Q: A tryptophan lies among the strands of the binding site on this target, a gammaproteobacterial (S)-ureidoglycine aminohydrolase cupin domain-containing protein. An 86-residue minibinder is modelled against it.

The target sequence, possibly one domain of the protein, is: MLPAKISKEEAMGVIFQRDDVTAKTHPDGHKTESVATMSSSDGKFHSGMYRSGKTRIDISKPYGVNEFMYFVSGSVTLTSSDGSAMTINTGEAVTMPKEWTGVWETDGYEKIWVIYSDE

The starting binder is: NKKESEERVNKIINYLKENKGQYALILGQVIVAKKLSKFSEDEQILILKKIKKLGDKRVLDIAADTLSNGVKGVSKKVKKLVKKYQ

Here is the predicted structure of the unmutated complex.
Amino acid sequence: MLPAKISKEEAMGVIFQRDDVTAKTHPDGHKTESVATMSSSDGKFHSGMYRSGKTRIDISKPYGVNEFMYFVSGSVTLTSSDGSAMTINTGEAVTMPKEWTGVWETDGYEKIWVIYSDE
Amino acid sequence: NKKESEERVNKIINYLKENKGQYALILGQVIVAKKLSKFSEDEQILILKKIKKLGDKRVLDIAADTLSNGVKGVSKKVKKLVKKYQ
Repeated sequence: MLPAKISKEEAMGVIFQRDDVTAKTHPDGHKTESVATMSSSDGKFHSGMYRSGKTRIDISKPYGVNEFMYFVSGSVTLTSSDGSAMTINTGEAVTMPKEWTGVWETDGYEKIWVIYSDE
Repeated sequence: NKKESEERVNKIINYLKENKGQYALILGQVIVAKKLSKFSEDEQILILKKIKKLGDKRVLDIAADTLSNGVKGVSKKVKKLVKKYQ
């Protein structure tokens, strides 16, 4: 297993032109594209880039993984179950705990992400 | 053994039913791919058959998409069944 680089151009969106990008259309009609840069041999560590259109997702059960996210375009608003809210904008990062519940709302974004799950 | 396989199959199906909303996020896709990759060809077939019988289209779409796009080394037989059920 070798280091996997995300070049400057890829981070700005060019990575989504790769042949290994997975495109999906979800029940509310929004579209996503994902590309993985790493999945560790023990299966606990994953990284990649993700692009999403406009959506609102209720996360009523725990998030389930710890995730680091850095937003390279767009934004997301996270409204936690206690009612507190924050918006993560382009150039900002957020760490998401596996216990989190709340609402994920966006008009669209692209992010670099890292997921850890000890299973 | 068959009893243990069916129990694991029922558990993953229940997981998908309870967590289908998260599949629109990358964490949900990563989790489901990881879970389904641990099942044999025969178990993946049983998963698809049981989900088809449930009649929950979203759970079927999640399982089908994961086996087509998220899990490496999925057999031709499983991919054919995915195509048949979609």

How do they meet?

A: All structures and outcomes here come from computation, not measurement. That tryptophan, the target's W113, lies against the binder's I26 and V30. The binder's first two helices and connecting loop supply most contacts, with a few from the fourth helix. Each variant is compared with the working design, the best so far.

Q: What does A24N/R58E do?

A: The binder's A24, in the first helix, rests on target H26 and hydrogen-bonds through its backbone to target Y50. Its R58, in the fourth helix, lies against target P27. The variant scores below the starting design. Binder N24 adds a hydrogen bond to target H26 and reaches H30 and I57, while binder E58 still meets the proline. Binder D65 stops packing against target K24. The charge reversal may be costly, but this pair alone cannot show that.

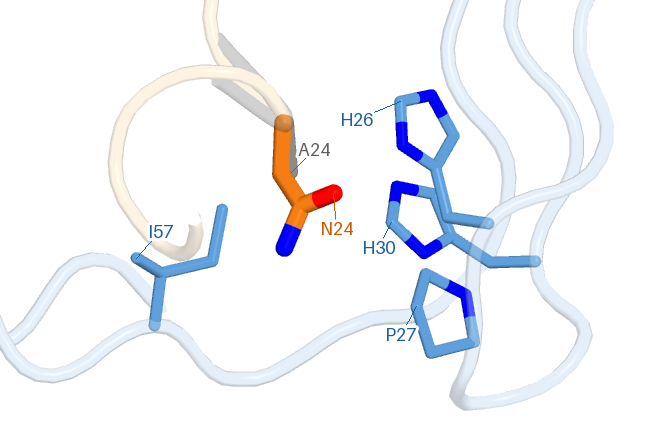
A24N near target H26, P27, H30 and I57, with the old side chain gray, the new one orange and target residues blue. Throughout, dashed lines are the polar contacts of just the one model drawn; the text counts only contacts that most of the models share.

Q: And R58K, which keeps the charge?

A: From the same arginine on target P27, this falls far below the starting design, and no reliable bound arrangement emerges. Positive charge alone seems insufficient; arginine's reach or flat guanidinium group may matter.

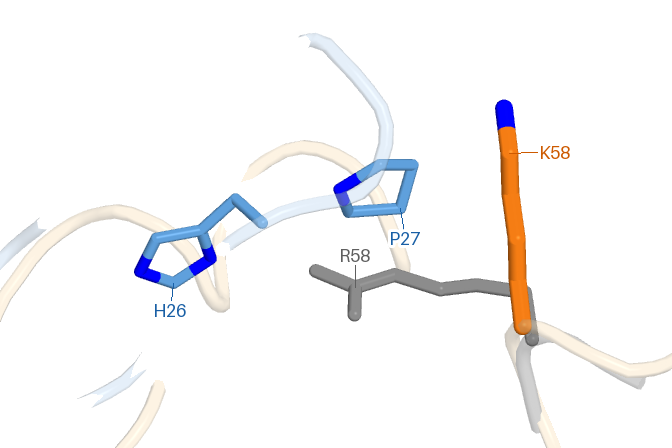
R58K beside target H26 and P27.

Q: What about A24N by itself?

A: Replacing only the alanine on target H26 scores above the start, so A24N becomes the working design. The asparagine hydrogen-bonds to target H26, touches I57 and keeps the backbone bond to Y50. A polar amide plausibly suits the histidine, outweighing the packing lost between binder D65 and target K24, and between binder N69 and target T22. This also points to R58E as the liability in the earlier pair.

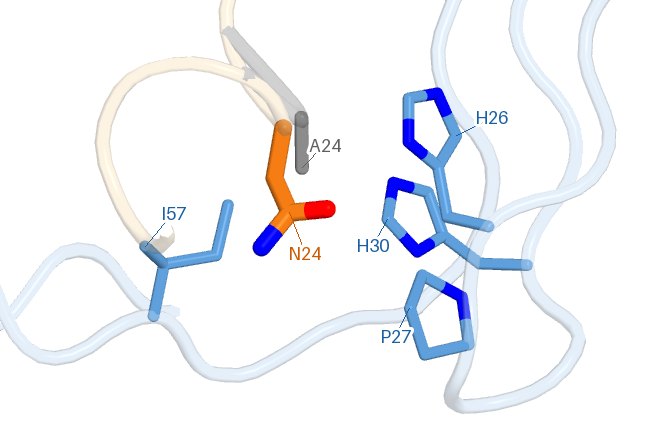
A24N with target H26, P27, H30 and I57.

Q: How does L16I/G21D fare?

A: Both are in the binder's first helix, where L16 has no lasting target contact and G21 grazes target I57 and I59. The pair scores far below the working design. Binder I16 stays off the target, and D21 only brushes target I57. A carboxylate may be unwelcome beside that hydrophobic residue, though either mutation could be responsible.

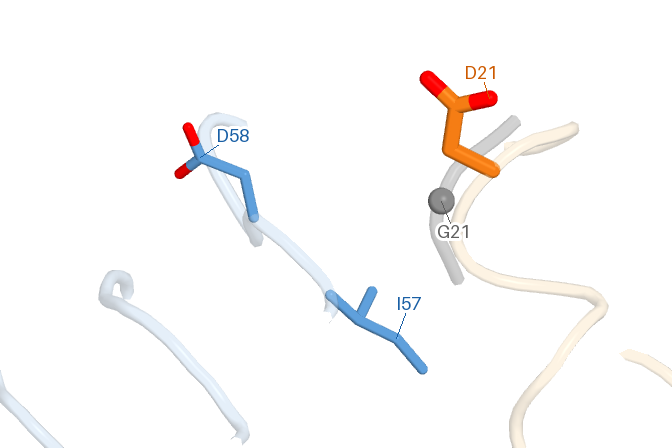
G21D near target I57 and D58.

Q: What happens with I26A?

A: The binder's I26, in the second helix, sits against target Y50 and W113. With alanine, the score drops far below the working design's, and the complex cannot be modelled with confidence. A methyl group probably leaves too much of those aromatic rings uncovered.

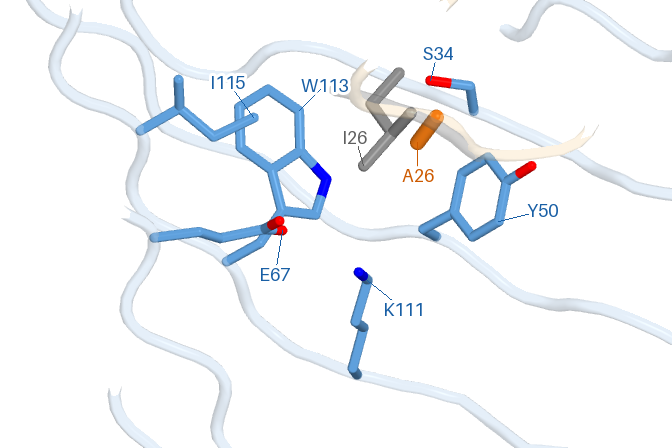
I26A among target residues including Y50, W113 and I115.

Q: And N19R?

A: The binder's N19, in the first helix, only skims target K61. This variant lands far below the working design. The arginine packs against that lysine, and binder Q22 loses its hydrogen bond to the backbone of target P62. Bringing like charges together could carry a cost in this setting, but the cause is uncertain.

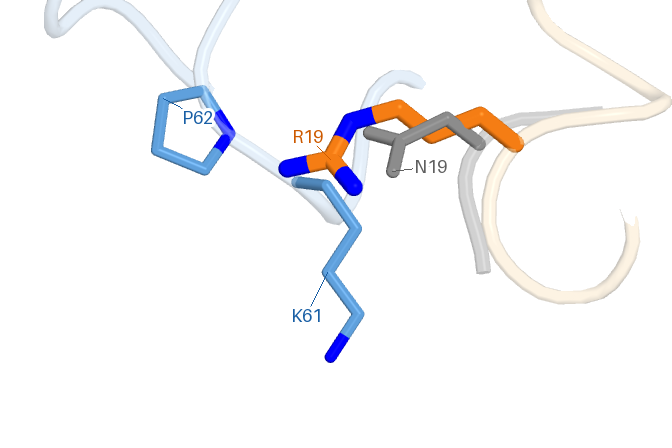
N19R beside target K61 and P62.

Q: What does L16I do alone?

A: The binder's leucine has no regular partner on the target, yet the variant scores far below the working design. Isoleucine has none either, although binder K34 loses its hydrogen bond to the backbone of target G43. Branching close to the backbone may disturb the binder's helix or core. L16I could account for the earlier drop without G21D.

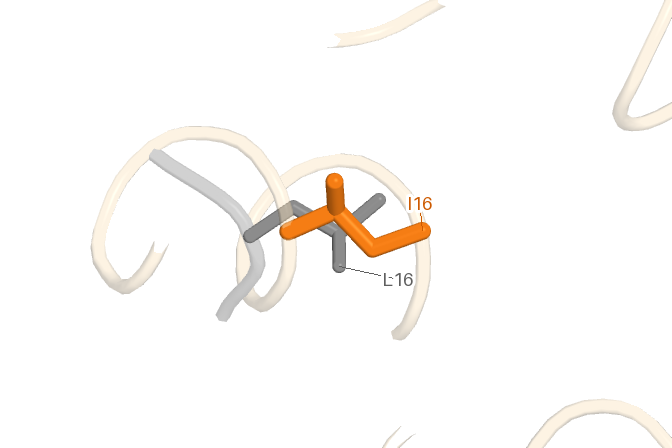
L16I, with no target residue near enough to draw.

Q: What about L27K/Q29Y?

A: In the binder's second helix, L27 contacts target Y63 and V65, while Q29 lies along target K24 and hydrogen-bonds to Y50. Together the mutations score far below the working design. Binder K27 keeps both contacts and adds a hydrogen bond to the backbone of target Y63. Binder Y29 loses the bond to target Y50 and hardly reaches K24. That loss is a plausible cause, as is a charge on a hydrophobic patch; the two are not separated.

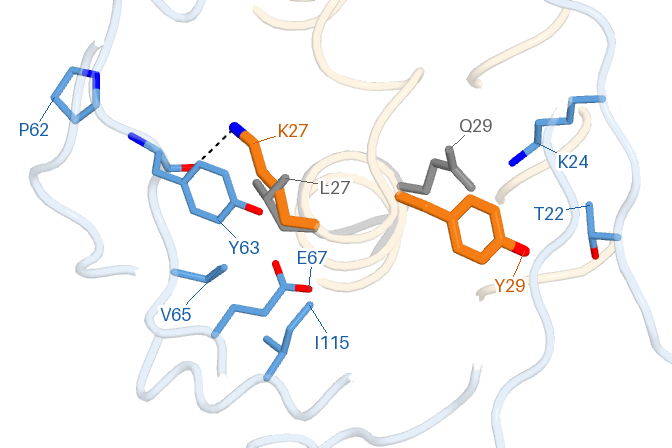
L27K/Q29Y near target K24, Y63 and V65.

Q: How does L25M compare?

A: The binder's L25, in the loop between the first two helices, nestles against target I57 and W104. Methionine scores below the working design. It touches target I57, I59 and Y63 but leaves W104. Binder Q22 also loses its bond to the backbone of target K61, and binder N24 slips off target I57. Leucine's branched shape seems to seat the loop better.

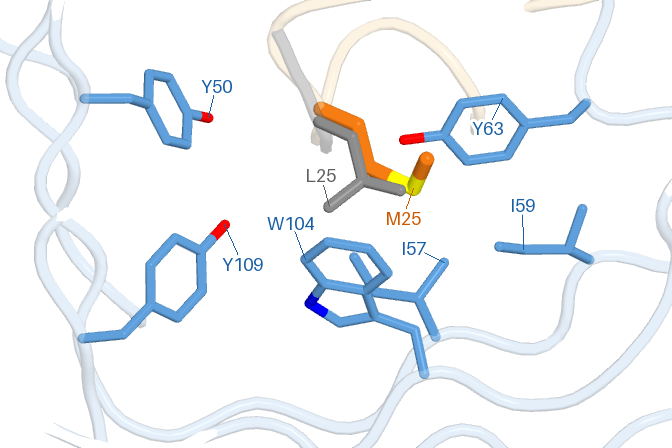
L25M among target I57, I59, Y63 and W104.

Q: And E18Q/N19D?

A: In the working design, both binder residues make only glancing contact with target K61. The result is far below that design, with no dependable placement of the binder. An acid moves one position along the helix, but such light contacts do not explain so large a drop.

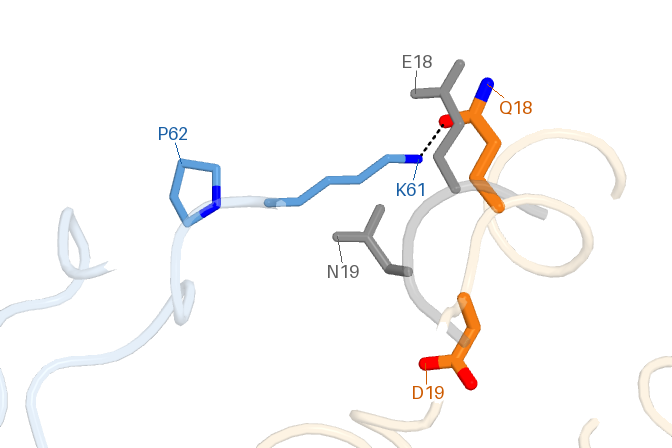
E18Q/N19D beside target K61 and P62.

Q: What comes of N19Y/G21F?

A: Binder N19 brushes target K61, and binder G21 brushes target I57 and I59. This pair also scores far below the working design and yields no trustworthy complex. Two rings may crowd the first helix against the target, particularly where glycine had no side chain, though neither can be singled out.

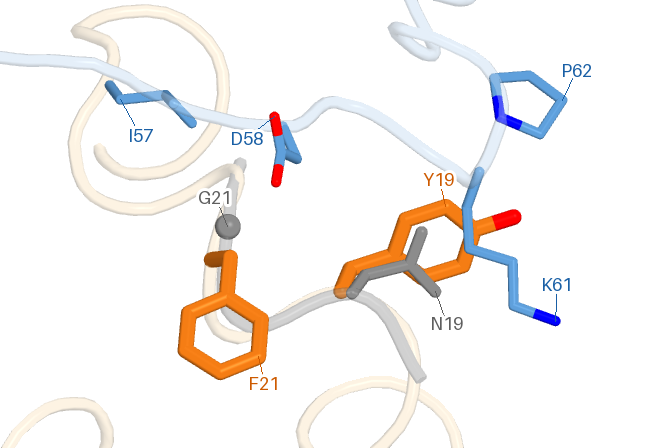
N19Y/G21F near target I57, D58, K61 and P62.

Q: What about I26Y/I31L?

A: Binder I26 covers target Y50 and W113, and binder I31, further along the second helix, meets target V65. The variant comes in far below the working design, its bound position unresolved. Tyrosine may be too bulky where alanine seemed too small, but I31L could contribute too.

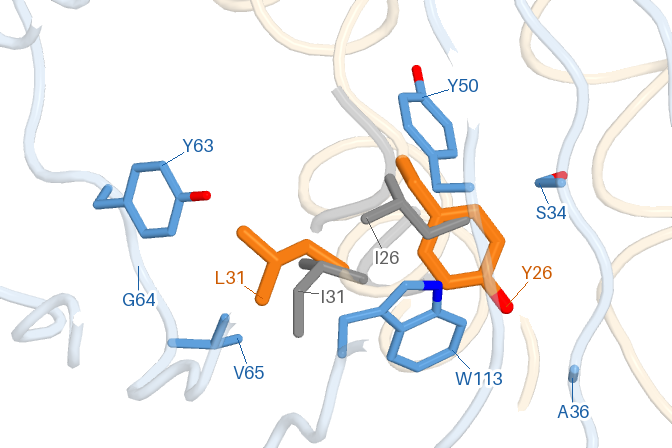
I26Y/I31L with target Y50, Y63, V65 and W113.

Q: And N19R/L27A?

A: Binder N19 lightly touches target K61, and binder L27 rests on target Y63 and V65. This combination scores above the working design, and both mutations carry forward. Binder R19 packs against target K61, A27 retains only target Y63, and Q22 loses its bonds to the backbone of target K61 and P62. Since N19R alone scored far below, L27A makes the difference when the arginine is present. A smaller side chain may let the binder settle differently, but L27A is not seen alone.

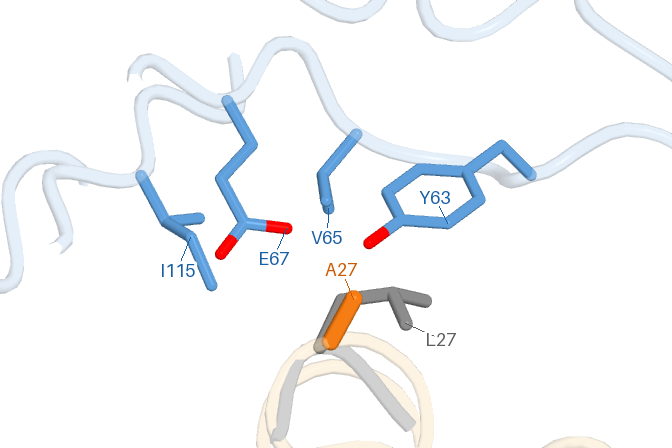
L27A near target Y63, V65, E67 and I115.

Q: Does E7K change anything?

A: The binder's E7, early in the first helix, makes no persistent target contact. The variant scores about level with the working design, which is retained. Lysine also stays clear of the target, so the charge here appears to matter little.

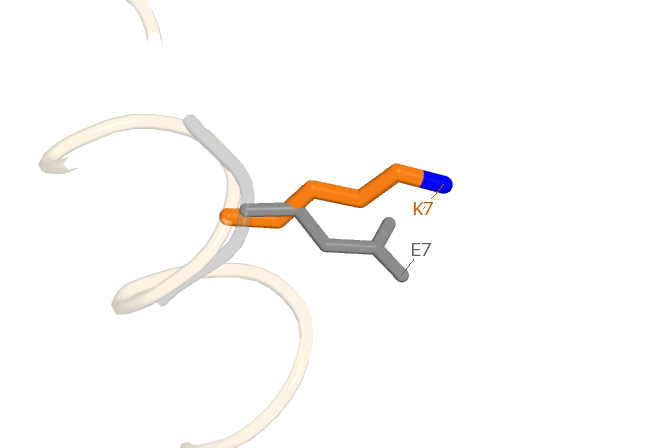
E7K, with no target residue within drawing range.

Q: How about N24Q/F39L?

A: Binder N24 now hydrogen-bonds to target H26 and packs against H26, H30 and I57. Binder F39, in a loop, has no consistent target contact. The pair scores above the working design and replaces it. Binder Q24 keeps that packing and the backbone bond to target Y50, but not the bond to H26; L39 remains off the target. The contacts do not explain the gain, which could reflect a better-fitting amide or a change within the binder.

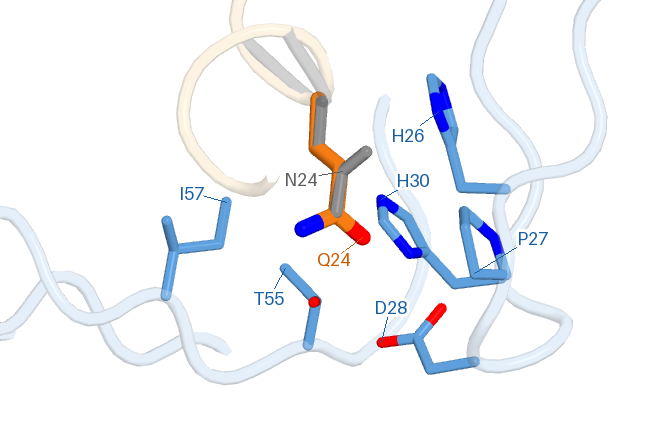
N24Q with target H26, H30, T55 and I57.

Q: What does R19Q/Q24H do?

A: Binder R19 lies against target K61, and binder Q24 against target H26, H30 and I57. The score sinks far below the working design's. Binder Q19 lets go of the lysine, binder H24 trades target I57 for P27, and binder R58 loses its own contact with that proline. The ring may displace the arginine, although the loss at binder position 19 could matter as well.

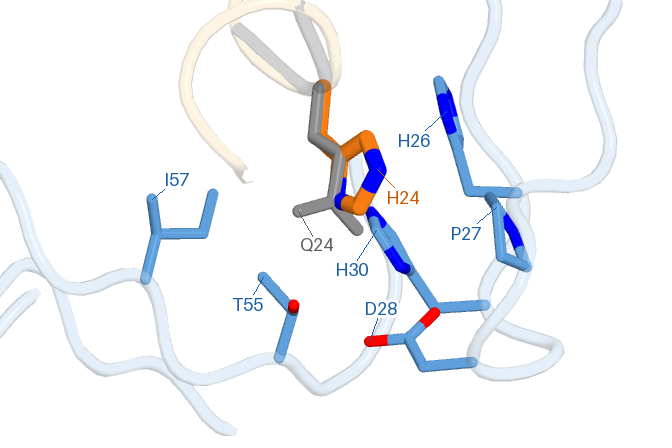
Q24H near target H26, P27, H30 and I57.

Q: And E18A?

A: Binder E18 packs against target K61, with which it formed a salt bridge in the starting design. Alanine scores about even with the working design and is not kept. It scarcely reaches the lysine, suggesting that the glutamate contributes little in this background.

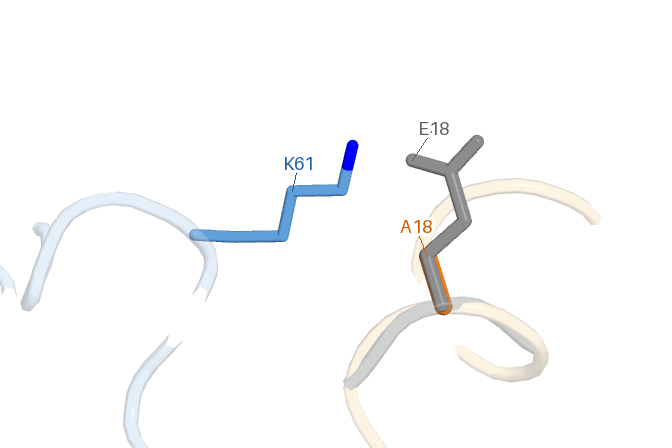
E18A beside target K61.

Q: Which design comes out best?

A: The one carrying N19R/A24Q/L27A/F39L relative to the start. It scores far above the starting design, and its interface is predicted with confidence.

Its sequence is: NKKESEERVNKIINYLKERKGQYQLIAGQVIVAKKLSKLSEDEQILILKKIKKLGDKRVLDIAADTLSNGVKGVSKKVKKLVKKYQ

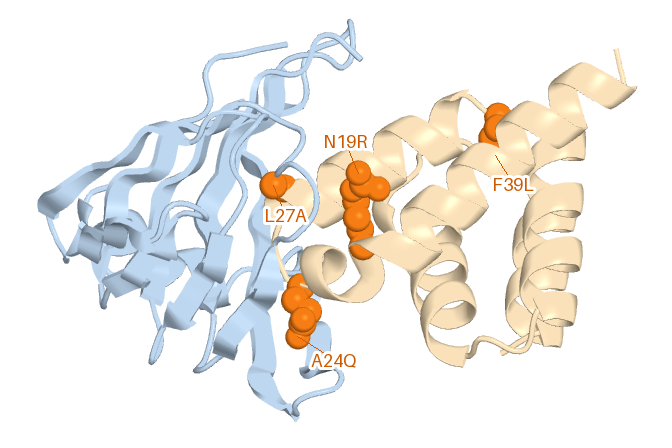
The whole final complex, with the target pale blue, the binder pale orange and side chains that differ from the start as orange spheres.

Q: What does this target want from a binder?

A: The predictions favor a closely fitted hydrophobic center, with binder L25 on target I57 and W104, and binder I26 on target Y50 and W113. Binder V30 and I31 extend that surface to target H46, I115 and V65, though neither is varied alone.

Around the center, they favor an amide side chain at binder position 24 beside target H26 and H30, and arginine at binder position 58 against target P27. Binder Q29 supplies a hydrogen bond to target Y50 that is probably worth keeping. A small residue at binder position 27, facing target Y63, is favored together with binder R19 at target K61.

The predictions argue against shrinking binder I26, replacing R58 with lysine or glutamate, putting methionine at position 25, or adding R19 while L27 remains. Rings at binder positions 19, 21, 24, 26 and 29 appear only in low-scoring pairs, so they warrant caution. Binder E7 and E18 look tolerant of change, whereas L16 is best kept as leucine even though it lies off the interface.